# Nanobody mutations against a DUF3168 domain-containing protein

Target, a DUF3168 domain-containing protein: MSNINEILAAILPTERVIYTGKDKPRTYCTFQRVLENAALSADDTEKQAQITYRVTLFSKTDYESTLETIKAALVAAGFYINAVEGEDYETDTGYYKIPITVQTIKS

Starting nanobody (both chains are numbered sequentially): QVQLQESGGGLVQPGGSLRLSCAASGDISSIEVMGWYRQAPGHQRELVAVKIREDITYYTESVKGRFTISRDNARKMVYLQMNSLKPEDTAVYYCNAVDPKRAYRGSDNYNYWGQGTQVTVSS

The two are predicted to dock like this:
């Protein structure tokens, strides 16, 4: 399974947590690990863990096709889309911001 | 600059097949993401298929098992094989290619779109 960075970086400019480049693209995303839940068994060994990521799409332009591609790629790679949150607008930077919560099983 | 041109659309009876082609020009050596979208009159453009390298392929649910996306890098071509066509598949089909490497320089010109090709499935 491709990691989330490799999937996203193929689609658009991507950085973990925060984008630090001086010349931000008009459309880019960040991702961050926000939660890991362990599935415990009756014995002393965990069977699996569920990893939750936040992917945040930033755009100064029409982002709908890019958002659709991000969702499709993550689903095809085995992620579950928990939520696509409503857009927000950062007045300081001029970007729309669309958070996406996704989950996968850590093996 | 990458330019995309679709071809292969047309009128077909239900149950028929069409193969759409997308010819790419310019430097596509770094392009890992290729896809097809469609737009019917009065509807929003929707993703039909996307291919990321050779290991990730997505199809929208309504076309699974009927459509196949493929890429011929030597000929700079992307294809969409459409089988068992239904009237609901009637739309303008657009080829898409994505090259985020260009955005690295602060550019927003990393999404490339063709002009579209009409597919009409007569009911």
């Amino acid at each position: 399974m491709s990691n989330i960075n490799e999937i996203l970086a193929a689609i658009l400019p991507t950085e973990r947590v925060i984008y630090t480049g001086k010349d931000k693209p008009r459309t880019y995303c960040t991702f961050q690990r926000v939660l890991e839940n362990a599935a415990l068994s009756a014995d002393d060994t965990e069977k699996q863990a569920q990893i939750t990521y936040r992917v945040t799409l930033f755009s100064k332009t029409d982002y709908e096709s890019t958002l659709e591609t991000i969702k499709a790629a993550l689903v095809a790679a085995g992620f579950y889309i928990n939520a696509v949150e409503g857009e927000d607008y950062e007045t300081d930077t001029g970007y729309y911001k669309i958070p996406i919560t996704v989950q996968t099983i850590k093996s | 600059q990458v330019q995309l041109q679709e071809s292969g659309g047309g009128l077909v009876q239900p149950g028929g097949s069409l193969r759409l082609s997308c010819a790419a020009s310019g430097d596509i050596s770094s392009i890992e993401v290729m896809g097809w979208y469609r737009q019917a009159p009065g509807h929003q453009r929707e993703l039909v298929a996307v291919k990321i390298r050779e290991d990730i392929t997505y199809y929208t649910e309504s076309v699974k098992g009927r459509f196949t996306i493929s890429r011929d890098n030597a000929r700079k071509m992307v294809y969409l094989q459409m089988n068992s066509l239904k009237p609901e598949d009637t739309a303008v089909y657009y080829c898409n290619a994505v090259d985020p490497k260009r955005a690295y320089r602060g550019s927003d010109n990393y999404n490339y779109w063709g002009q579209g090709t009409q597919v009409t499935v007569s009911s």

All structures and outcomes here are computed rather than measured, so real binding may differ.

## CDR1 and CDR2 against the target's helices

What does V33A + I52L + Y58S do to the starting nanobody?

Prediction: The combination is expected to hurt badly. Originally, binder V33 touches target A10 and I11, binder I52 touches target I11 and A73, and binder Y58 covers target A72 and A76. The mutant cannot be placed reliably. Shrinking two side chains and reshaping another may remove too much nonpolar contact, but no single mutation can be blamed. The starting design remains the incumbent, the best so far.

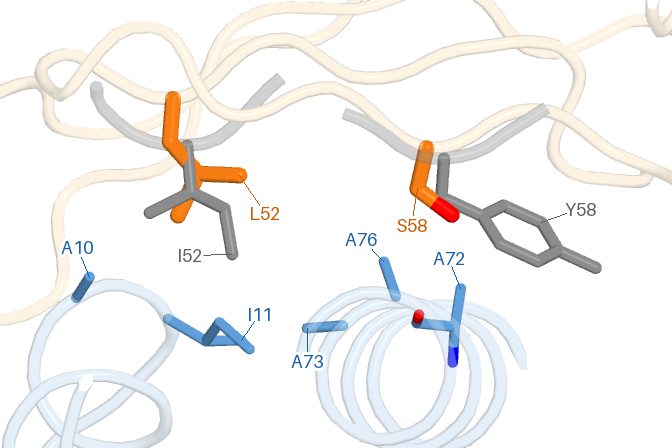
I52L and Y58S are overlaid on the earlier pose near target I11, A72, A73 and A76, with old side chains gray, new ones orange and target residues blue. Dashes in these pictures mark polar contacts in a single prediction; only those that persist from model to model count as bonds in the text.

How does I56V fare in CDR2?

Prediction: It is expected to hurt. Binder I56 rests against target A76, whereas the valine mutant has no dependable placement. Valine is one carbon smaller and may fall short of an alanine, which offers only a methyl group. The incumbent stays.

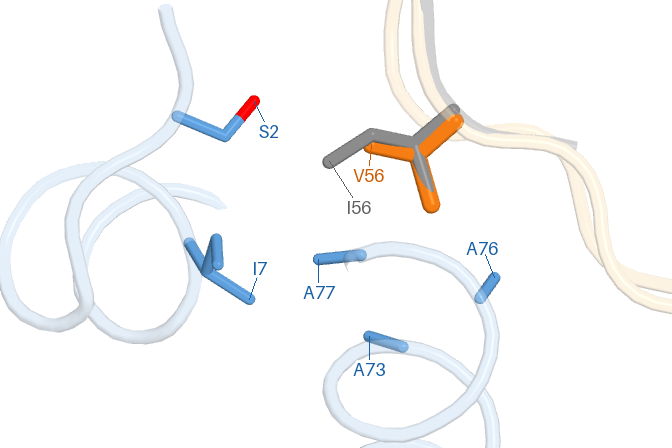
I56V is shown with target I7, A73, A76 and A77.

What happens with I52S?

Prediction: This mutation is expected to hurt, and is dropped. Binder I52 spans target I11 and A73, on two different helices. With serine, the position of the nanobody becomes uncertain. A small polar group is probably a poor substitute on this nonpolar surface.

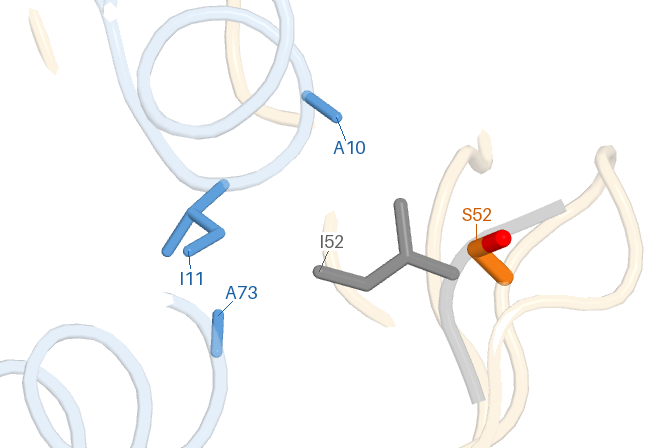
I52S is overlaid on the earlier pose beside target A10, I11 and A73.

What about I56L?

Prediction: Leucine is expected to help. Where isoleucine touches target A76, binder L56 reaches both A76 and A77. Leucine branches farther from the backbone, which may suit the helix surface better. Elsewhere, binder R53 gains a hydrogen bond to target S2, while binder I52 leaves target I11 and binder D108 loses its contact and salt bridge with target R26. This mutant becomes the incumbent.

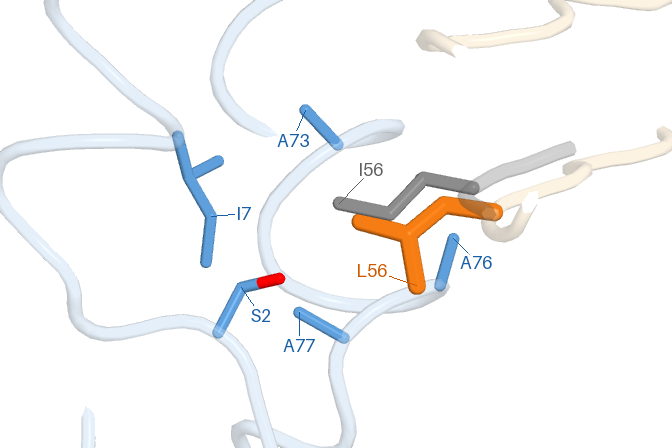
I56L is shown with target S2, A73, A76 and A77.

How does the incumbent respond to E32F + L56I + Y58L?

Prediction: Together they are expected to hurt a great deal. In the incumbent, binder E32 touches target A10, binder L56 meets target A76 and A77, and binder Y58 lies against target A72 and V75. No trustworthy arrangement emerges for the mutant. Undoing the favorable leucine at 56 probably contributes, although the other mutations may too. None is kept.

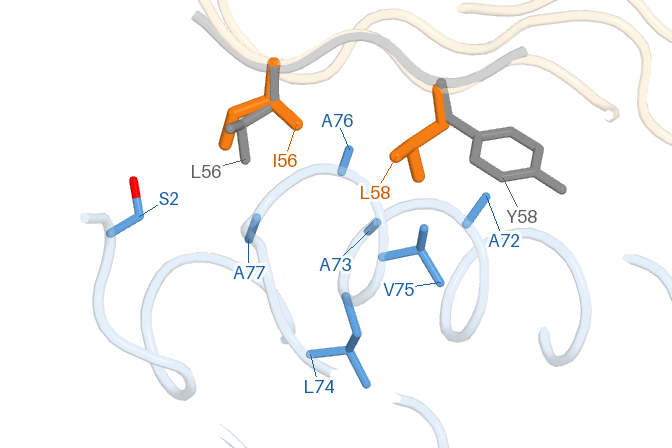
L56I and Y58L are overlaid on the earlier pose near target A72, V75, A76 and A77.

## The helices and nearby loops

What is the effect of Y110F in CDR3?

Prediction: Little change is expected. Binder Y110 touches target L12 and P13 and forms a hydrogen bond with the backbone of target T27. Phenylalanine, which lacks the hydroxyl, touches target L12 and T27, and binder D108 recovers its salt bridge with target R26. The hydroxyl seems dispensable, or its loss is offset. The incumbent keeps tyrosine.

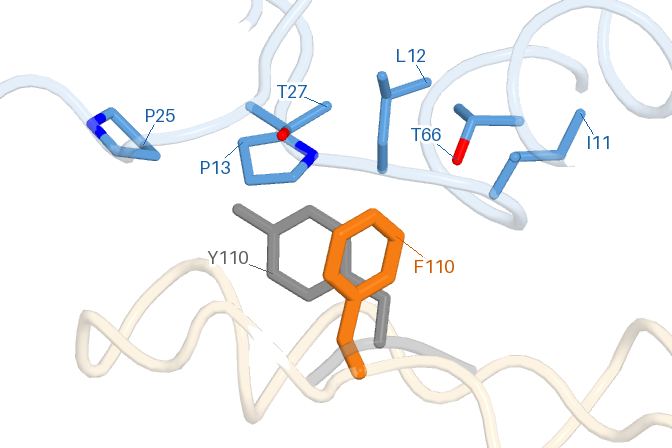
Y110F is shown with target L12, P13 and T27.

How does V33F play out in CDR1?

Prediction: The ring is expected to hurt. Binder V33 touches target A10, whereas F33 meets target I11 and T69, and binder D108 regains contact with target R26. These contacts do not explain the setback, though the ring may be too bulky between the helices. Valine stays.

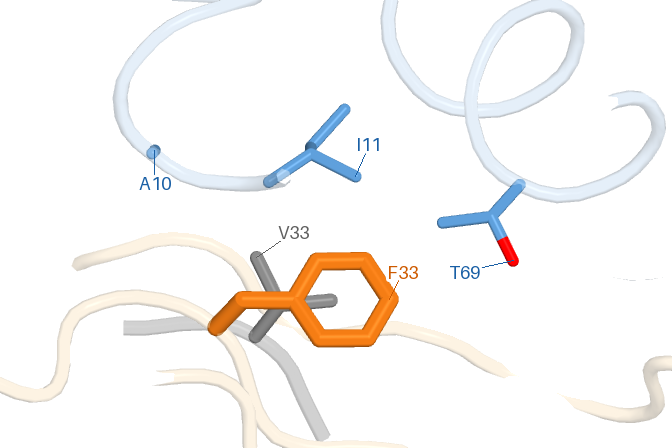
V33F is shown with target A10, I11 and T69.

What does I52T do?

Prediction: Threonine is expected to hurt severely. Binder I52 sits against target A73, but the mutant has no credible docked position. Threonine keeps isoleucine's branching near the backbone while being shorter and polar. Taken with I52S, this suggests that the site needs nonpolar bulk. The incumbent is unchanged.

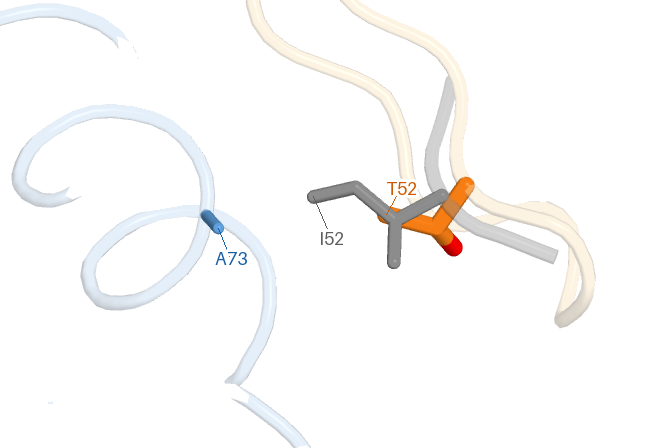
I52T is shown beside target A73.

How does Y110R compare with the incumbent?

Prediction: Arginine is expected to hurt greatly, and is discarded. The contacts of binder Y110 with target L12, P13 and T27 give way to an unresolved complex. Since phenylalanine is tolerated, the likely problem is replacing an aromatic ring with a flexible, charged chain on a largely nonpolar patch.

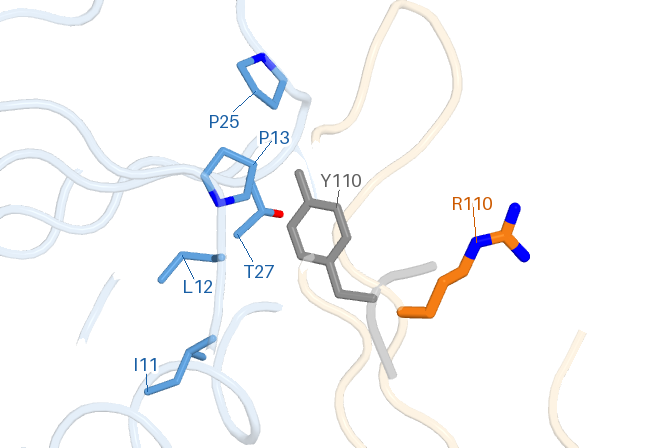
Y110R is shown with target L12, P13 and T27.

What follows from R53S in CDR2?

Prediction: This substitution is expected to hurt substantially. Binder R53 forms a hydrogen bond with target S2, and with serine the complex cannot be modelled convincingly. Arginine's reach may matter, as may its positive charge near the acidic target E6. The incumbent retains R53.

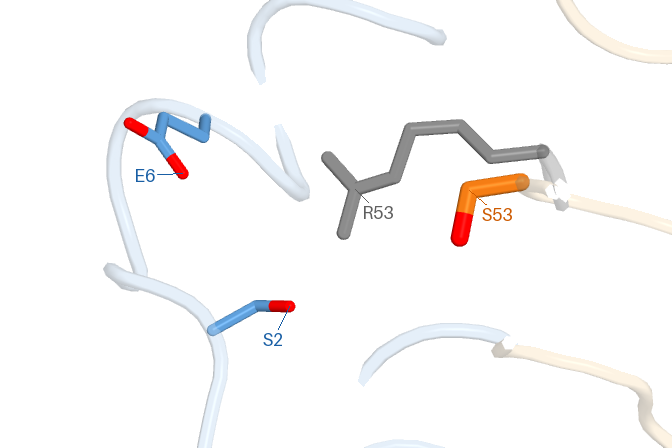
R53S is shown with target S2 and E6.

What comes of P100I in CDR3?

Prediction: It is expected to hurt. Binder P100 touches target A10, I11 and L12, and isoleucine keeps these and adds A9. Binder L56 also gains target I7 and binder D108 gains target R26, but binder E32 loses target A10 and binder V98 loses target I11. The contacts give no clear explanation, although proline's rigidity may help shape the loop. Proline stays.

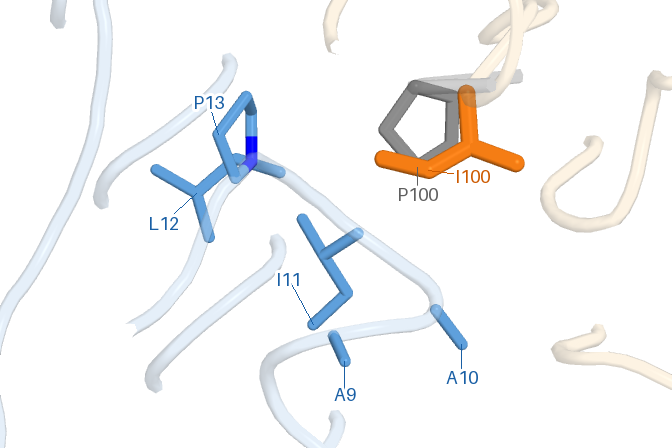
P100I is shown with target A9, A10, I11 and L12.

Where does L56D leave the design?

Prediction: Aspartate is expected to hurt sharply. Binder L56 covers target A76 and A77, while the mutant's placement is unreliable. A carboxylate is costly to remove from water, and alanine side chains offer it no partner, which probably explains the result. Leucine remains the best of the residues tried here.

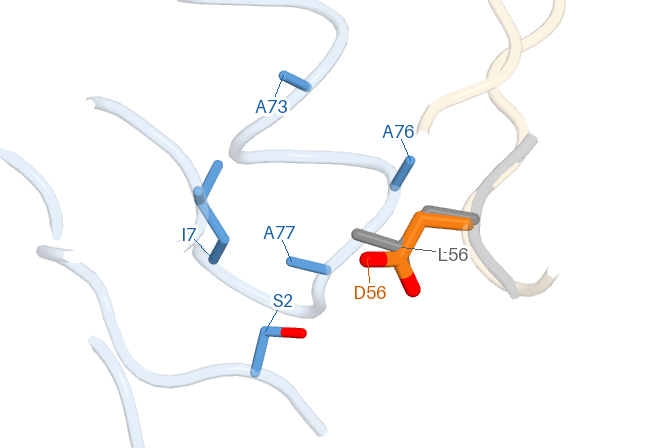
L56D is shown with target A73, A76 and A77.

What is the outcome of I52R + R105N + G106S?

Prediction: The set is expected to hurt heavily. Beforehand, binder I52 contacts target A73, binder R105 contacts target D23, and binder G106 only grazes target R26. Afterward, no convincing complex is found. Arginine at 52 would fit the pattern of polar replacements faring poorly there, but its effect cannot be separated from the others. The incumbent stands.

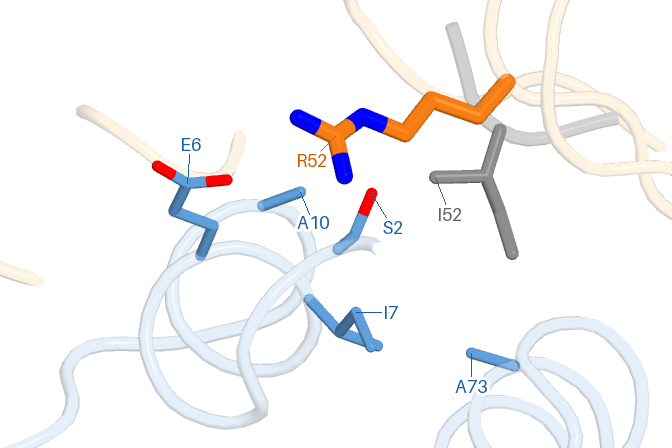
I52R is overlaid on the earlier pose near target E6, I7, A10 and A73.

## Where CDR3 meets both helices

What does V98I do?

Prediction: The extra carbon is expected to help. Binder V98 touches target I11, while I98 touches both I11 and T69, plausibly filling space between the helices. Binder L56 gains contact with target I7, and binder Y110 gains a hydrogen bond to target T66. Binder V33 loses target A10, and binder R53 loses its bond to target S2, so that bond seems not to be essential. V98I joins I56L in the new incumbent.

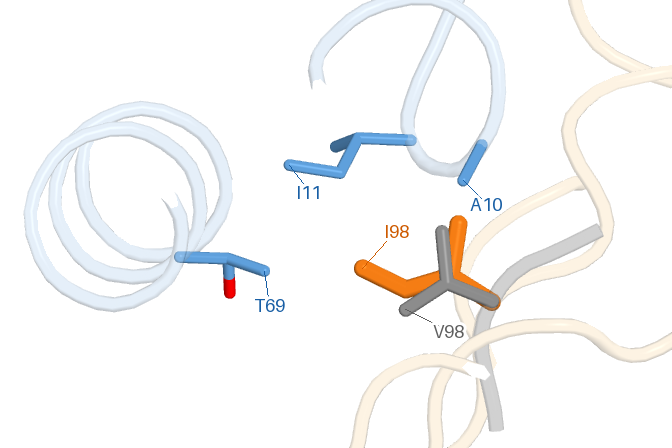
V98I is shown with target A10, I11 and T69.

And I98M at the same position?

Prediction: Methionine is expected neither to help nor to hurt appreciably. It keeps isoleucine's contact with target T69 but gives up target I11, while binder R53 forms a salt bridge with target E6. The changes may offset each other, and either nonpolar side chain seems long enough to reach target T69. Isoleucine is retained.

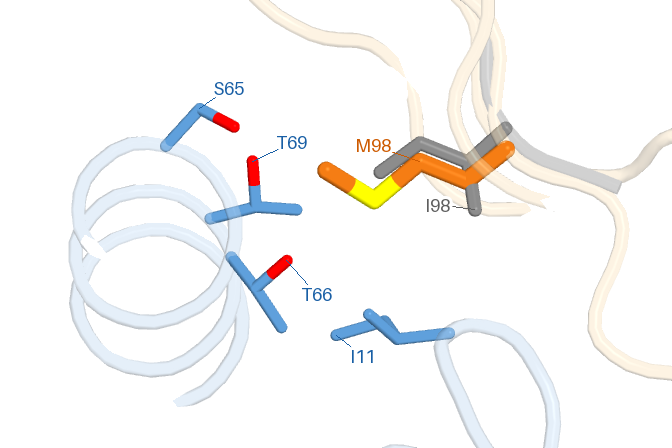
I98M is shown with target I11 and T69.

## CDR2 and CDR3 together

How does V50I + Y58N + Y110F fare?

Prediction: This combination is expected to help greatly. Binder V50 only brushes target A72, whereas I50 sits against target A73. Binder Y58 lies on target A72 and V75, whereas N58 touches target A76 and forms a hydrogen bond with its backbone. Binder F110 keeps tyrosine's contact with target T27 and meets target T66 without the former hydrogen bond.

Elsewhere, binder V33 regains target A10. Binder framework residue Y37 trades its hydrogen bonds to target S65 and T69 for contact with target E68 and A72, suggesting that the nanobody settles differently along the helix. Y110F alone is neutral in an earlier incumbent, which points toward the CDR2 mutations, but neither is tested separately. All three enter the incumbent.

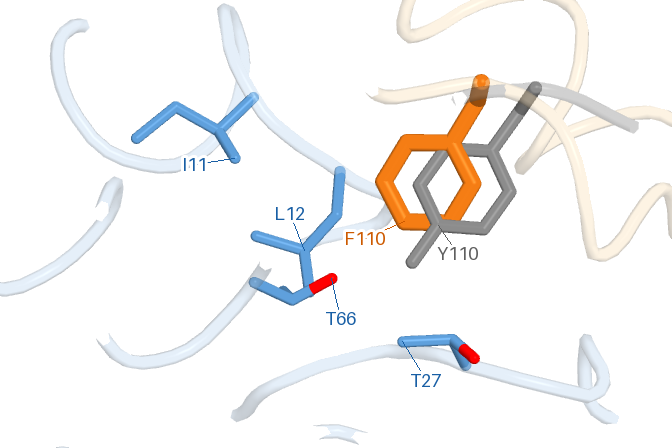
Y110F is shown with target I11, L12, T27 and T66.

What happens with I52P + D55L + A103T?

Prediction: These mutations are expected to hurt badly. In the incumbent, binder I52 touches target I7 and A73, binder D55 lies near the similarly charged target E6, and binder A103 touches target P13. The mutant cannot be positioned with confidence. Any relief of charge repulsion may be outweighed by proline distorting CDR2 or threonine crowding target P13, but the individual effects are unknown. The incumbent is kept.

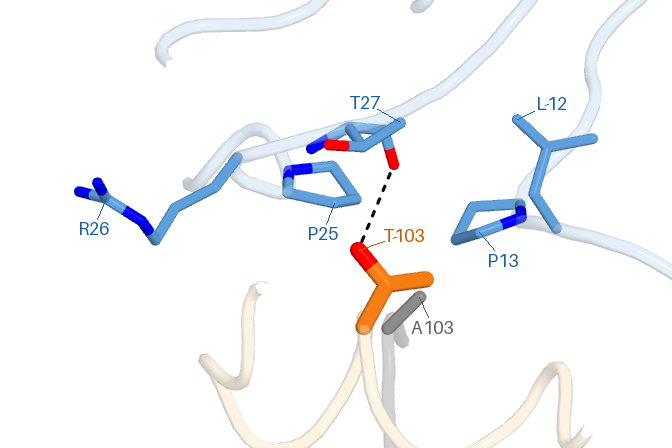
A103T is shown with target L12, P13, P25 and R26.

## The interface as a whole

The best design overall carries V50I + I56L + Y58N + V98I + Y110F. It is predicted to be far better than the starting nanobody, and its interface is modelled with confidence.

Final sequence: QVQLQESGGGLVQPGGSLRLSCAASGDISSIEVMGWYRQAPGHQRELVAIKIREDLTNYTESVKGRFTISRDNARKMVYLQMNSLKPEDTAVYYCNAIDPKRAYRGSDNFNYWGQGTQVTVSS

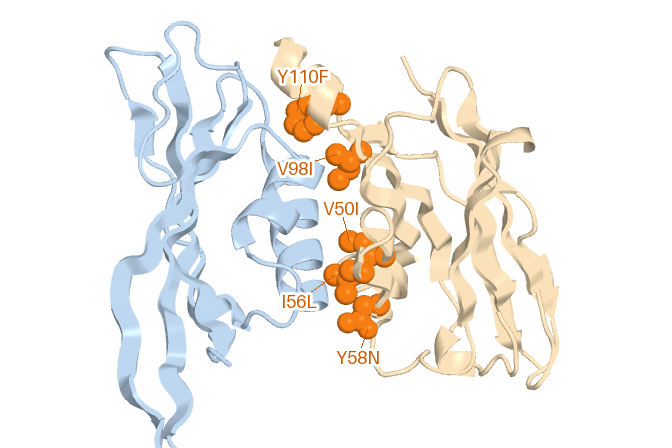
The final complex has the target in pale blue and the binder in pale orange, with side chains that differ from the start as orange spheres.

The predictions favor closely fitted nonpolar side chains against the target's two alanine-rich helices. In the binder, these are I52 against target I7 and A73, L56 against target A76 and A77, and I98 (or methionine) reaching target T69. Compact V33 and rigid P100 suit the area around target A10, and an aromatic ring at binder 110 suits the patch by target T27. Binder I50 and N58 are favored as part of a combination with F110.

Polar contacts complete the modelled interface. Binder R53, which the predictions strongly prefer to serine, bonds to the backbone of target E6. Binder R45 and D108 form salt bridges with target E68 and R26, respectively, while binder N111 and W113 form hydrogen bonds with target T69 and S65. These last four binder positions are never mutated, so their importance is untested.

The predictions argue against small polar residues at binder 52, valine or aspartate at 56, phenylalanine at 33, isoleucine at 100 and arginine at 110. They favor a side chain whose shape suits its site over one that merely touches more of the target.